Client: My target is a putative transposase from Streptomyces, possibly just one domain of it: MRHIAAQQAGLLRGLLPAPVGQAPAHLASLFPTIVVESAARLPVPGITFWANHRWHIHVREDDSADERAFTVLHQLKHIIDHPIRRVTTAFSDADWDALAKHFACLALARELTAASA

The starting binder is a nanobody: QVQLVESGGGMVQPGGSLRLSCAASGFPIIFYGMSWVRRAPGKGPEWVSVIFTLPGYISYADSVEGRFTISRDNAKNTLYLQMNSLKPEDTALYYCARIELSPDPWDYGYWGQGTQVTVSS

Modelled complex:
Amino acid sequence: MRHIAAQQAGLLRGLLPAPVGQAPAHLASLFPTIVVESAARLPVPGITFWANHRWHIHVREDDSADERAFTVLHQLKHIIDHPIRRVTTAFSDADWDALAKHFACLALARELTAASA
Amino acid sequence: QVQLVESGGGMVQPGGSLRLSCAASGFPIIFYGMSWVRRAPGKGPEWVSVIFTLPGYISYADSVEGRFTISRDNAKNTLYLQMNSLKPEDTALYYCARIELSPDPWDYGYWGQGTQVTVSS
């Protein structure tokens, strides 16, 4: 599982025109059904739901740009894994969450590394 | 723009083999489950096989299991179907399709134009 997540994270960085933290709307160029919006007074860093034929990612407005980027990437991985989660019981919710955090960390770190390389 | 282009079809004798390819552009296939669907003359679509994003998450229709093998090459952004021990009833137009990320498991949002497989003497 982790090696596929690492490949996905690496590829994502090369395909977006700007870091997710600067321009989360650019996710729509790869994932047209995803809409990212800031939400006031959200009790958690982010929430993801399906409505009106779109995945909505709401991120906590008061979080920093880096925290919001992590949240978007974390929720994105849950969306990517949604179809396979329906066909397996081999992994717990905690396993899926750990994988999504791993993906988000790798994707954010690659944004920083690409900027310095 | 999402595009799927199938190739590798042709005419073969019963018992023969073909390998179909589906070249994807406009999206990386590593993010999606992918499927093969076929349509025989005068029939509706029949699901053939699915491969998900993780290794080992593959399923086949009963009519092709043991004879067909689905695979993907994420680096080449290409899906494959190896078809062995072909039978006349495998004659069909073969499409690849992308499994959408929506909660609907039947959501195949993008399809290619298909590649024809004809199995006859």
């Amino acid at each position: 599982m982790r090696h596929i997540a690492a490949q996905q994270a690496g590829l994502l960085r090369g395909l977006l025109p700007a870091p997710v933290g600067q321009a989360p709307a650019h996710l729509a160029s790869l994932f047209p059904t995803i809409v990212v919006e800031s939400a006031a007074r959200l009790p958690v860093p982010g929430i993801t739901f399906w409505a009106n034929h779109r995945w909505h990612i709401h991120v906590r407005e008061d979080d920093s740009a880096d925290e919001r980027a992590f949240t978007v990437l974390h929720q994105l991985k849950h969306i990517i894994d949604h179809p396979i989660r329906r066909v397996t019981t081999a992994f717990s919710d905690a396993d899926w969450d750990a994988l999504a955090k791993h993906f988000a960390c790798l994707a954010l770190a690659r944004e920083l590394t690409a900027a310095s390389a | 723009q999402v595009q799927l282009v199938e190739s590798g079809g042709g005419m073969v004798q019963p018992g023969g083999s073909l390998r179909l390819s589906c070249a994807a552009s406009g999206f990386p296939i590593i993010f999606y489950g992918m499927s093969w669907v076929r349509r025989a003359p005068g029939k509706g679509p029949e699901w053939v096989s699915v491969i998900f994003t993780l290794p080992g998450y593959i399923s086949y229709a009963d009519s092709v299991e043991g004879r067909f093998t689905i695979s993907r090459d994420n680096a080449k952004n290409t899906l494959y179907l190896q078809m062995n021990s072909l039978k006349p009833e495998d004659t069909a137009l073969y499409y690849c399709a992308r499994i959408e990320l929506s909660p609907d498991p039947w959501d195949y949002g993008y399809w290619g134009q298909g590649t024809q497989v004809t199995v006859s003497s």

How does it sit?

Consultant: Every structure and outcome here comes from computational prediction, with no assay behind it. Numbering runs sequentially along each chain, without an antibody scheme.

The binder covers a largely hydrophobic, mostly helical surface. In CDR1, Pro28 lies against target Leu11 and Leu15, and Ile30 meets target Gln7 and Gln8, with a backbone hydrogen bond to the latter. Binder Phe31 touches target Gln8, Leu12, Ile80 and the target's own Phe31, which binder Tyr32 also meets.

In CDR2, Phe52, Leu54 and Tyr57 surround target Ile84. In CDR3, Leu101 rests against target Phe31, Ile79, Ile80 and Pro83, while Pro103 meets target Trp50 and Trp55. Backbone hydrogen bonds tie this loop to target Trp55 and Arg86.

Client: The first round combines P28W, F31V, P55H and P105Y. Is that a poorer binder?

Consultant: Yes, it is predicted to be far poorer. Binder Trp28 loses target Leu11, the smaller Val31 loses target Gln8 and Leu12, and neighbouring Ile30 loses its contacts too. Binder His55 gains a hydrogen bond to target Asp81, and Tyr105 retains target Arg86. A loosened CDR1 probably outweighs the gains, though no edit is isolated. The starting design remains the baseline.

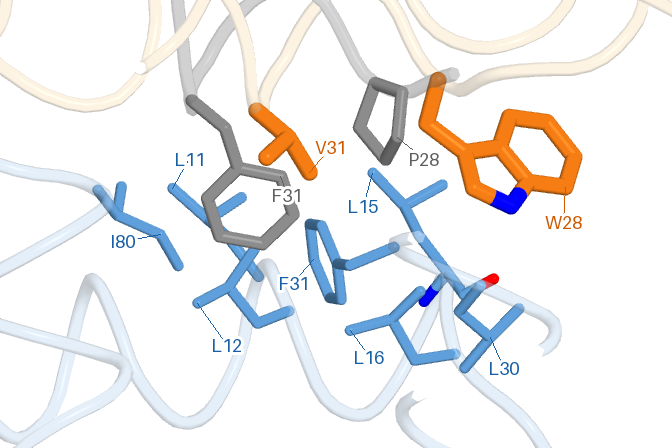
F31V and P28W near target Leu11, Leu15, Phe31 and Ile80, with old side chains gray, new ones orange and target residues blue. Here and below, any dashes link polar atoms that lie close in one sampled model; only those that persist from model to model count as bonds in the text.

Client: Does I30D with L101F gain or lose affinity?

Consultant: It loses a great deal of predicted affinity. The variant cannot be placed reliably, so its contacts are unknown. Aspartate brings charge to a packing position, and phenylalanine may crowd the space binder Leu101 occupies; either could be responsible.

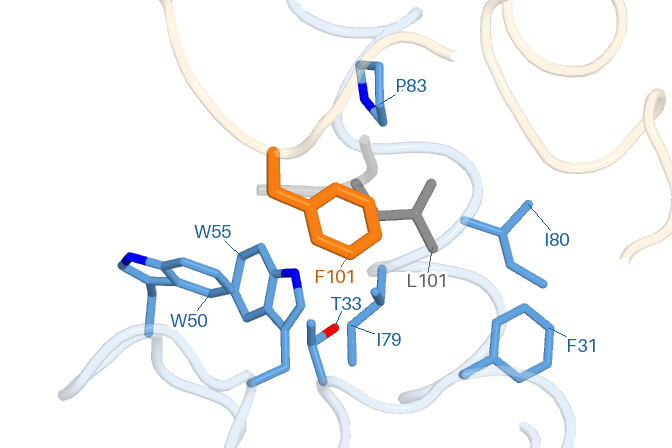
L101F overlaid on the baseline pose, near target Phe31, Trp55, Ile79 and Ile80.

Client: Is binding preserved, improved or reduced by P28Y alone?

Consultant: Improved, in the prediction. Binder Tyr28 touches target Leu11 and Leu15 as proline does, and binder Phe31 now reaches Leu11 as well. The broad ring plausibly covers these helical leucines better. This becomes the baseline.

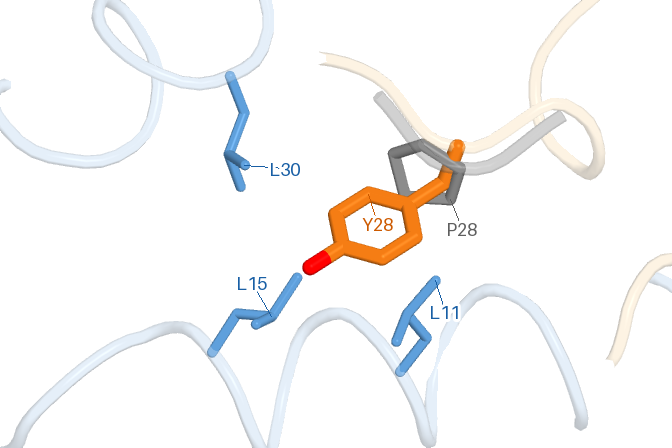
P28Y beside target Leu11, Leu15 and Leu30.

Client: Do F52W, L54I, Y57F and I99H make the association less stable?

Consultant: No, the modelled association becomes more stable, and all four carry forward. Binder Ile54 exchanges target Ile4 for Trp96, while binder Ile30 picks up Ile4. Binder Phe57 gives up the hydrogen bond to target Thr88 but adds contact with Phe91. Binder Trp52 keeps target Ile84 and Val87 while losing Pro83, and position 99 makes no lasting contact either way. Reaching the target's aromatic residues may be the benefit, but the credit belongs to the set.

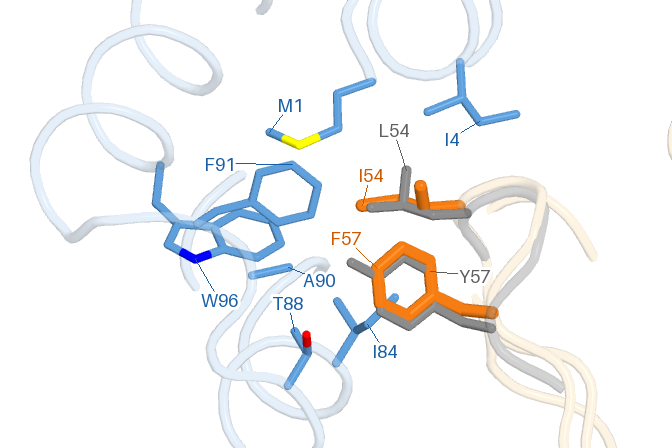
L54I and Y57F among target Met1, Ile84, Thr88, Phe91 and Trp96.

Client: Is a variant with Y28P, W52F, I54V and F57Y a poorer binder?

Consultant: Yes, much poorer by prediction. Binder Pro28 loses target Leu15, and the shorter Val54 no longer reaches target Trp96. Binder Phe52 keeps the same partners, and Tyr57 regains its hydrogen bond to target Thr88. That bond evidently cannot rescue the combination, which suggests that hydrophobic coverage matters more here.

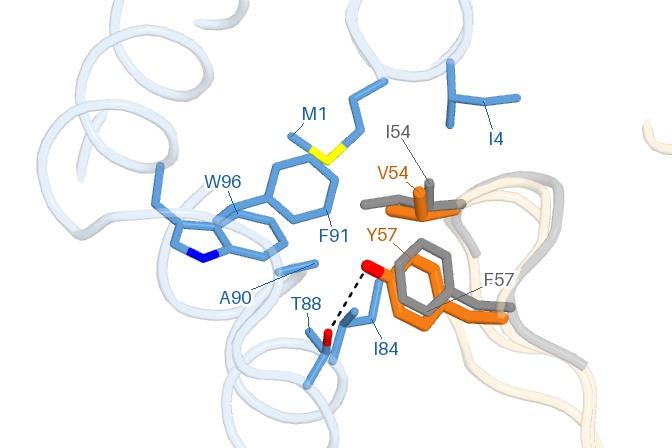
F57Y and I54V near target Ile84, Thr88, Phe91 and Trp96.

Client: What about I58T with Y108I: is affinity gained or lost?

Consultant: Predicted affinity is gained, and both edits join the baseline. Neither binder position has a persistent contact with the target before or after, so the contacts do not explain the gain.

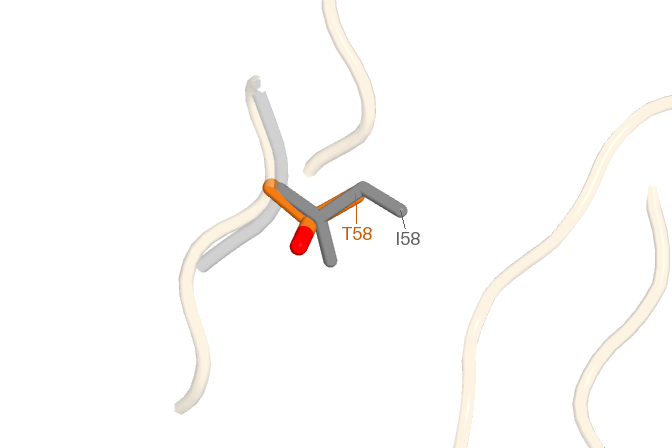
I58T, with no target residue near enough to draw.

Client: How does binding fare after Y28F, P55L, L101K and P103S?

Consultant: Computed binding is sharply reduced, and no trustworthy arrangement emerges. In the baseline, binder Leu101 sits among target Phe31, Ile79 and Ile80, where burying lysine's charge should be costly. Serine also removes the proline ring facing target Trp50 and Trp55. Both are plausible causes, but the other two edits may contribute.

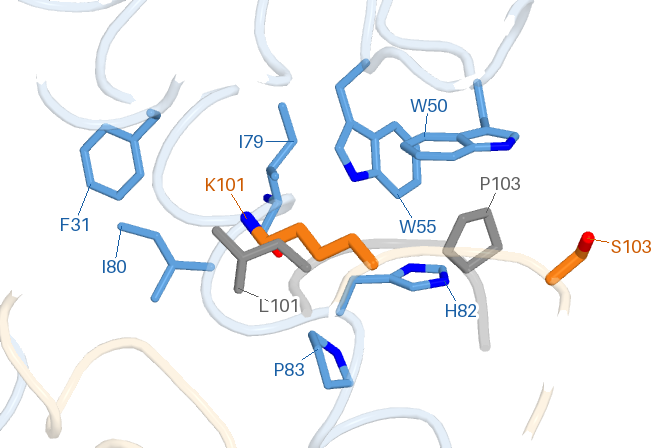
L101K and P103S overlaid on the baseline pose, near target Phe31, Trp50, Trp55 and Ile80.

Client: Does T53I destabilize the association?

Consultant: No, predicted stability is about the same. Binder Thr53 only grazes target Ile4, Gln8 and Ile84, whereas isoleucine settles against Ile80 and Ile84. Extra hydrophobic contact does not automatically help, and the baseline keeps threonine.

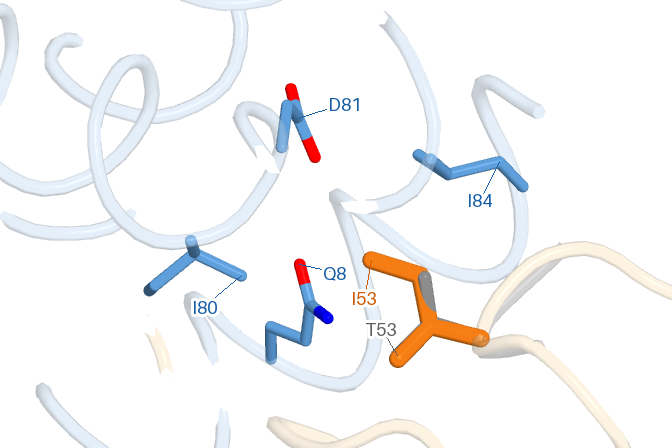
T53I beside target Gln8, Ile80, Asp81 and Ile84.

Client: Does F31L give a poorer binder?

Consultant: Yes, it is expected to bind less well. Binder Leu31 keeps target Gln8, Leu11 and Phe31 but loses Ile80, and binder Pro55 slips away from target Ile4. The phenylalanine ring seems to bridge two target helices in a way leucine cannot.

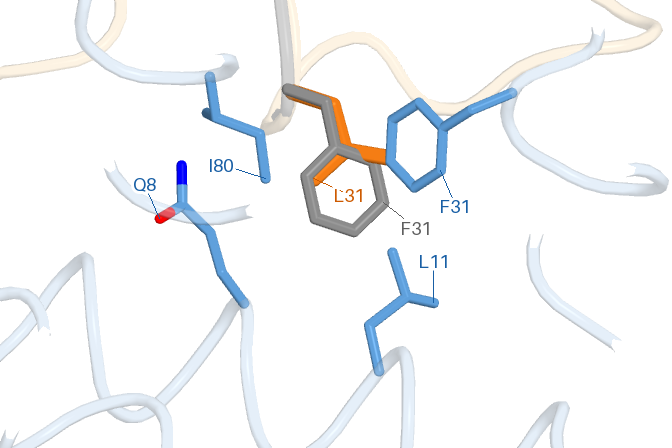
F31L among target Gln8, Leu11, Phe31 and Ile80.

Client: Does I30Y gain or lose affinity against the baseline?

Consultant: It loses heavily in predicted affinity. Binder Tyr30 retains target Gln7 and Gln8, including the backbone hydrogen bond, and even adds Leu11. The contacts alone do not account for the loss; perhaps a bulky ring fits awkwardly against this helix.

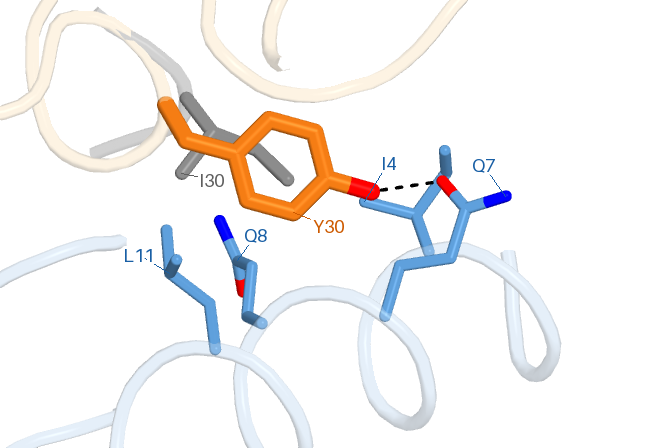
I30Y beside target Ile4, Gln7, Gln8 and Leu11.

Client: Is binding preserved, improved or reduced following P103L?

Consultant: Preserved, as modelled. Binder Leu103 loses target Trp55, keeps Trp50 and the backbone hydrogen bond to Arg86, and adds another to His82. These changes may offset each other. Proline stays in the baseline.

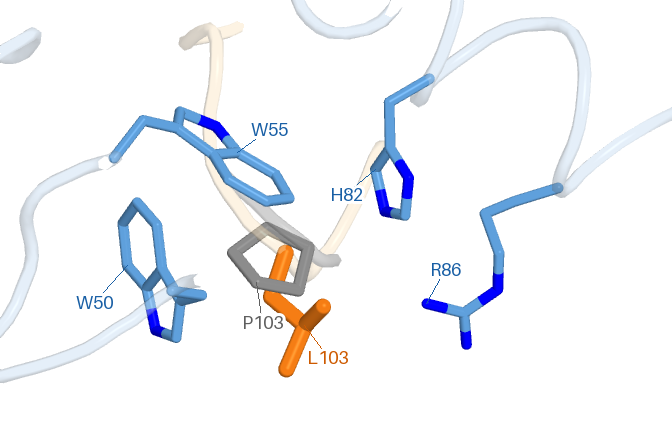
P103L near target Trp50, Trp55, His82 and Arg86.

Client: Does Y28V make the complex less stable?

Consultant: Yes, it is predicted to be less stable. Binder Val28 holds target Leu15 but loses Leu11. Binder Phe31 also loses that leucine, although binder Ile30 picks it up. Valine appears too small to provide tyrosine's coverage.

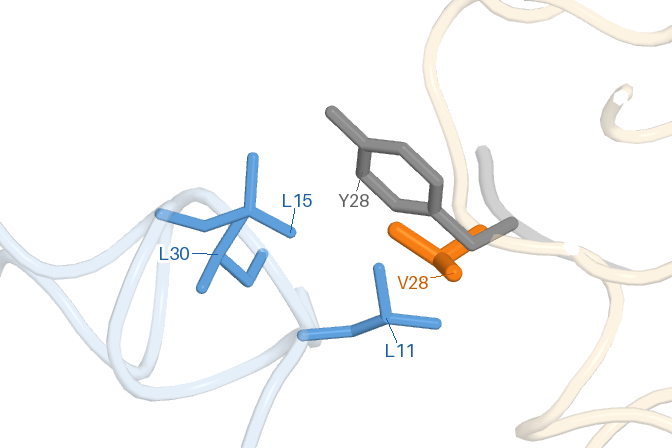
Y28V beside target Leu11, Leu15 and Leu30.

Client: Is the I30F variant a poorer binder?

Consultant: Yes, far poorer in the prediction. Binder Phe30 keeps isoleucine's contacts and adds target Ile4 and Leu11, so again no lost contact explains it. Since tyrosine and phenylalanine both fare badly, the ring's size or shape is a likelier cause than tyrosine's hydroxyl.

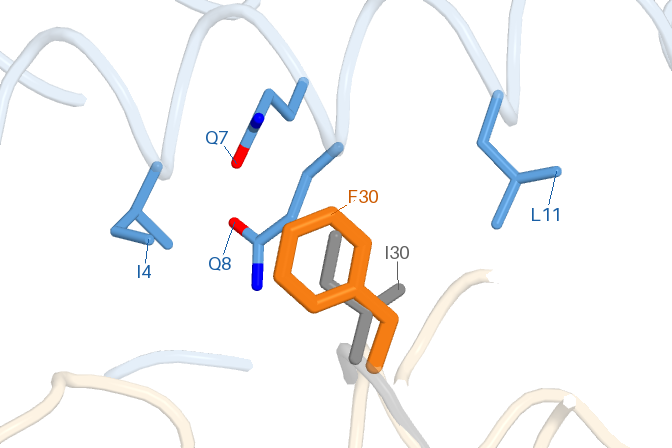
I30F beside target Ile4, Gln7, Gln8 and Leu11.

Client: Which way does affinity move with W52P?

Consultant: Computed affinity falls steeply. Binder Pro52 keeps target Ile84 but loses Val87, as does binder Pro105. Removing the large ring probably uncovers that patch, and proline may also distort the CDR2 backbone.

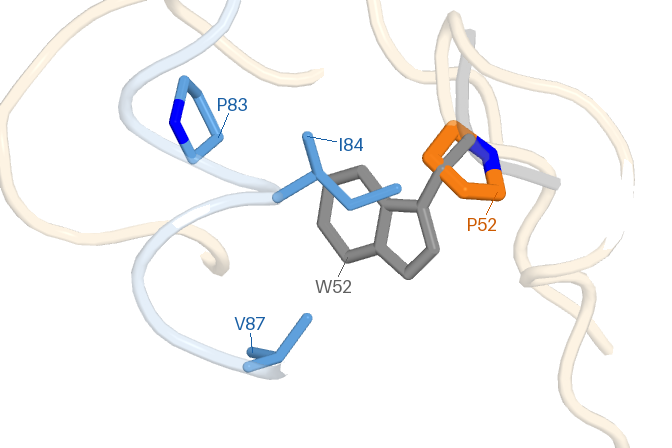
W52P near target Pro83, Ile84 and Val87.

Client: Do I30L, F31Y, Y32L and P103D together preserve, improve or reduce binding?

Consultant: They greatly reduce predicted binding, leaving no dependable structure to inspect. Aspartate would put a charge beside target Trp50 and Trp55, and binder Tyr31 would bring a hydroxyl into mostly nonpolar surroundings. Those possibilities cannot be separated from the reshaping at binder positions 30 and 32.

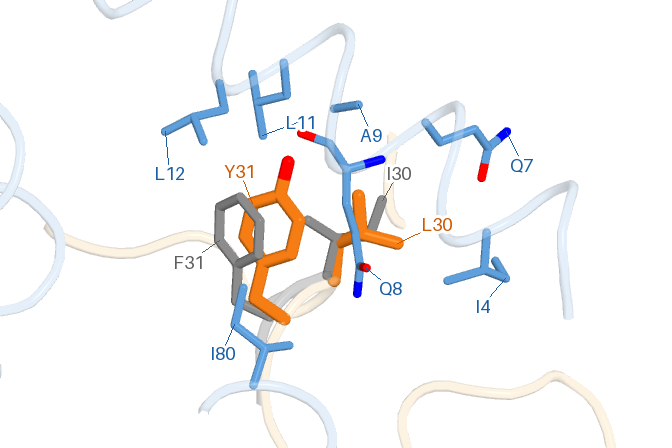
F31Y and I30L overlaid on the baseline pose, near target Gln7, Gln8, Leu11 and Ile80.

Client: Is the association less stable with I30S, F31K, S102D and P103W?

Consultant: Yes, it is expected to be far less stable, and the binder's placement is uncertain. CDR1 trades two hydrophobic side chains around target Gln8 for polar or charged ones, while CDR3 acquires charge and bulk where it meets target Trp50. Disturbing both loops may be too much.

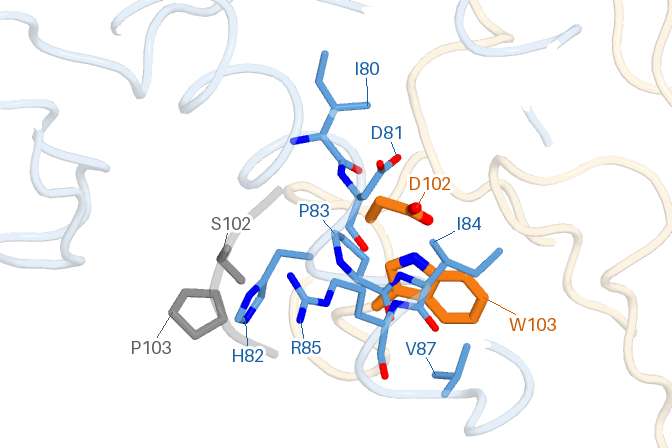
P103W and S102D overlaid on the baseline pose, near target His82, Pro83 and Ile84.

Client: Does Y32V with F57I gain or lose affinity?

Consultant: It loses predicted affinity. Binder Tyr32 only brushes target Leu30 and Phe31, and valine makes no lasting contact. Binder Ile57 keeps target Ile84 but loses Thr88 and Phe91. Losing that loop contact seems the likelier cause, though the edits come as a pair.

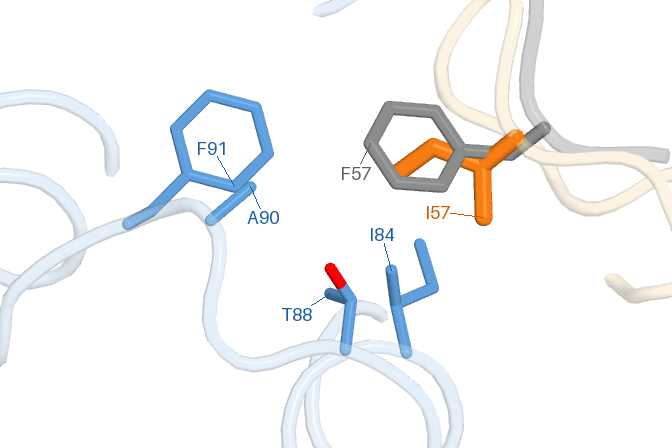
F57I near target Ile84, Thr88, Ala90 and Phe91.

Client: Which design comes out best overall?

Consultant: The baseline carrying P28Y, F52W, L54I, Y57F, I58T, I99H and Y108I. It is predicted to bind far better than the start, with a confidently modelled interface: QVQLVESGGGMVQPGGSLRLSCAASGFYIIFYGMSWVRRAPGKGPEWVSVIWTIPGFTSYADSVEGRFTISRDNAKNTLYLQMNSLKPEDTALYYCARHELSPDPWDIGYWGQGTQVTVSS

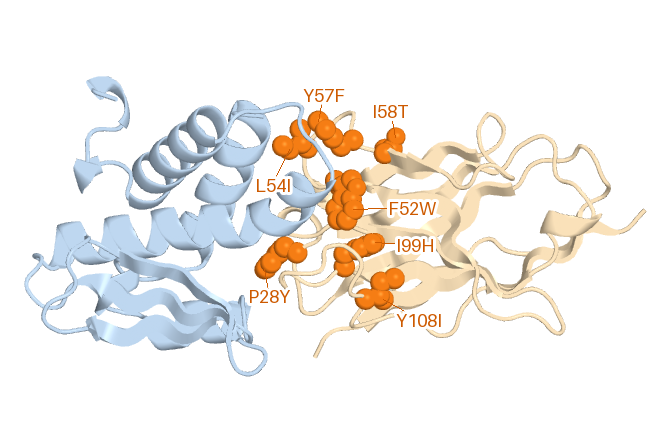
The final complex, with the target pale blue, the binder pale orange and side chains that differ from the start as orange spheres.

Client: So what does this target want from a binder?

Consultant: The predictions favor hydrophobic side chains of particular shapes across all three loops. In CDR1, that means Tyr28 over target Leu11 and Leu15, compact Ile30 against target Gln7 and Gln8, and Phe31 reaching across to target Ile80.

In CDR2, they favor Trp52, Ile54 and Phe57 as a group around target Ile84, extending to target Val87, Trp96 and Phe91 respectively. In CDR3, they favor keeping nonpolar Leu101 by target Ile79 and Ile80, though that evidence comes from combined edits. Binder position 103 accepts proline or leucine, both retaining target Trp50 and the backbone hydrogen bond to Arg86. Binder Thr58 and Ile108 help as a pair, for reasons the contacts do not reveal.

The predictions argue against aromatic rings at binder position 30, smaller side chains at 28 and 31, proline at 52 and, less certainly, losing the ring at 57. Every combination that puts aspartate or lysine into the interface also fares badly. Added contacts alone are a poor guide: how a side chain fits appears to matter more than how many residues it touches.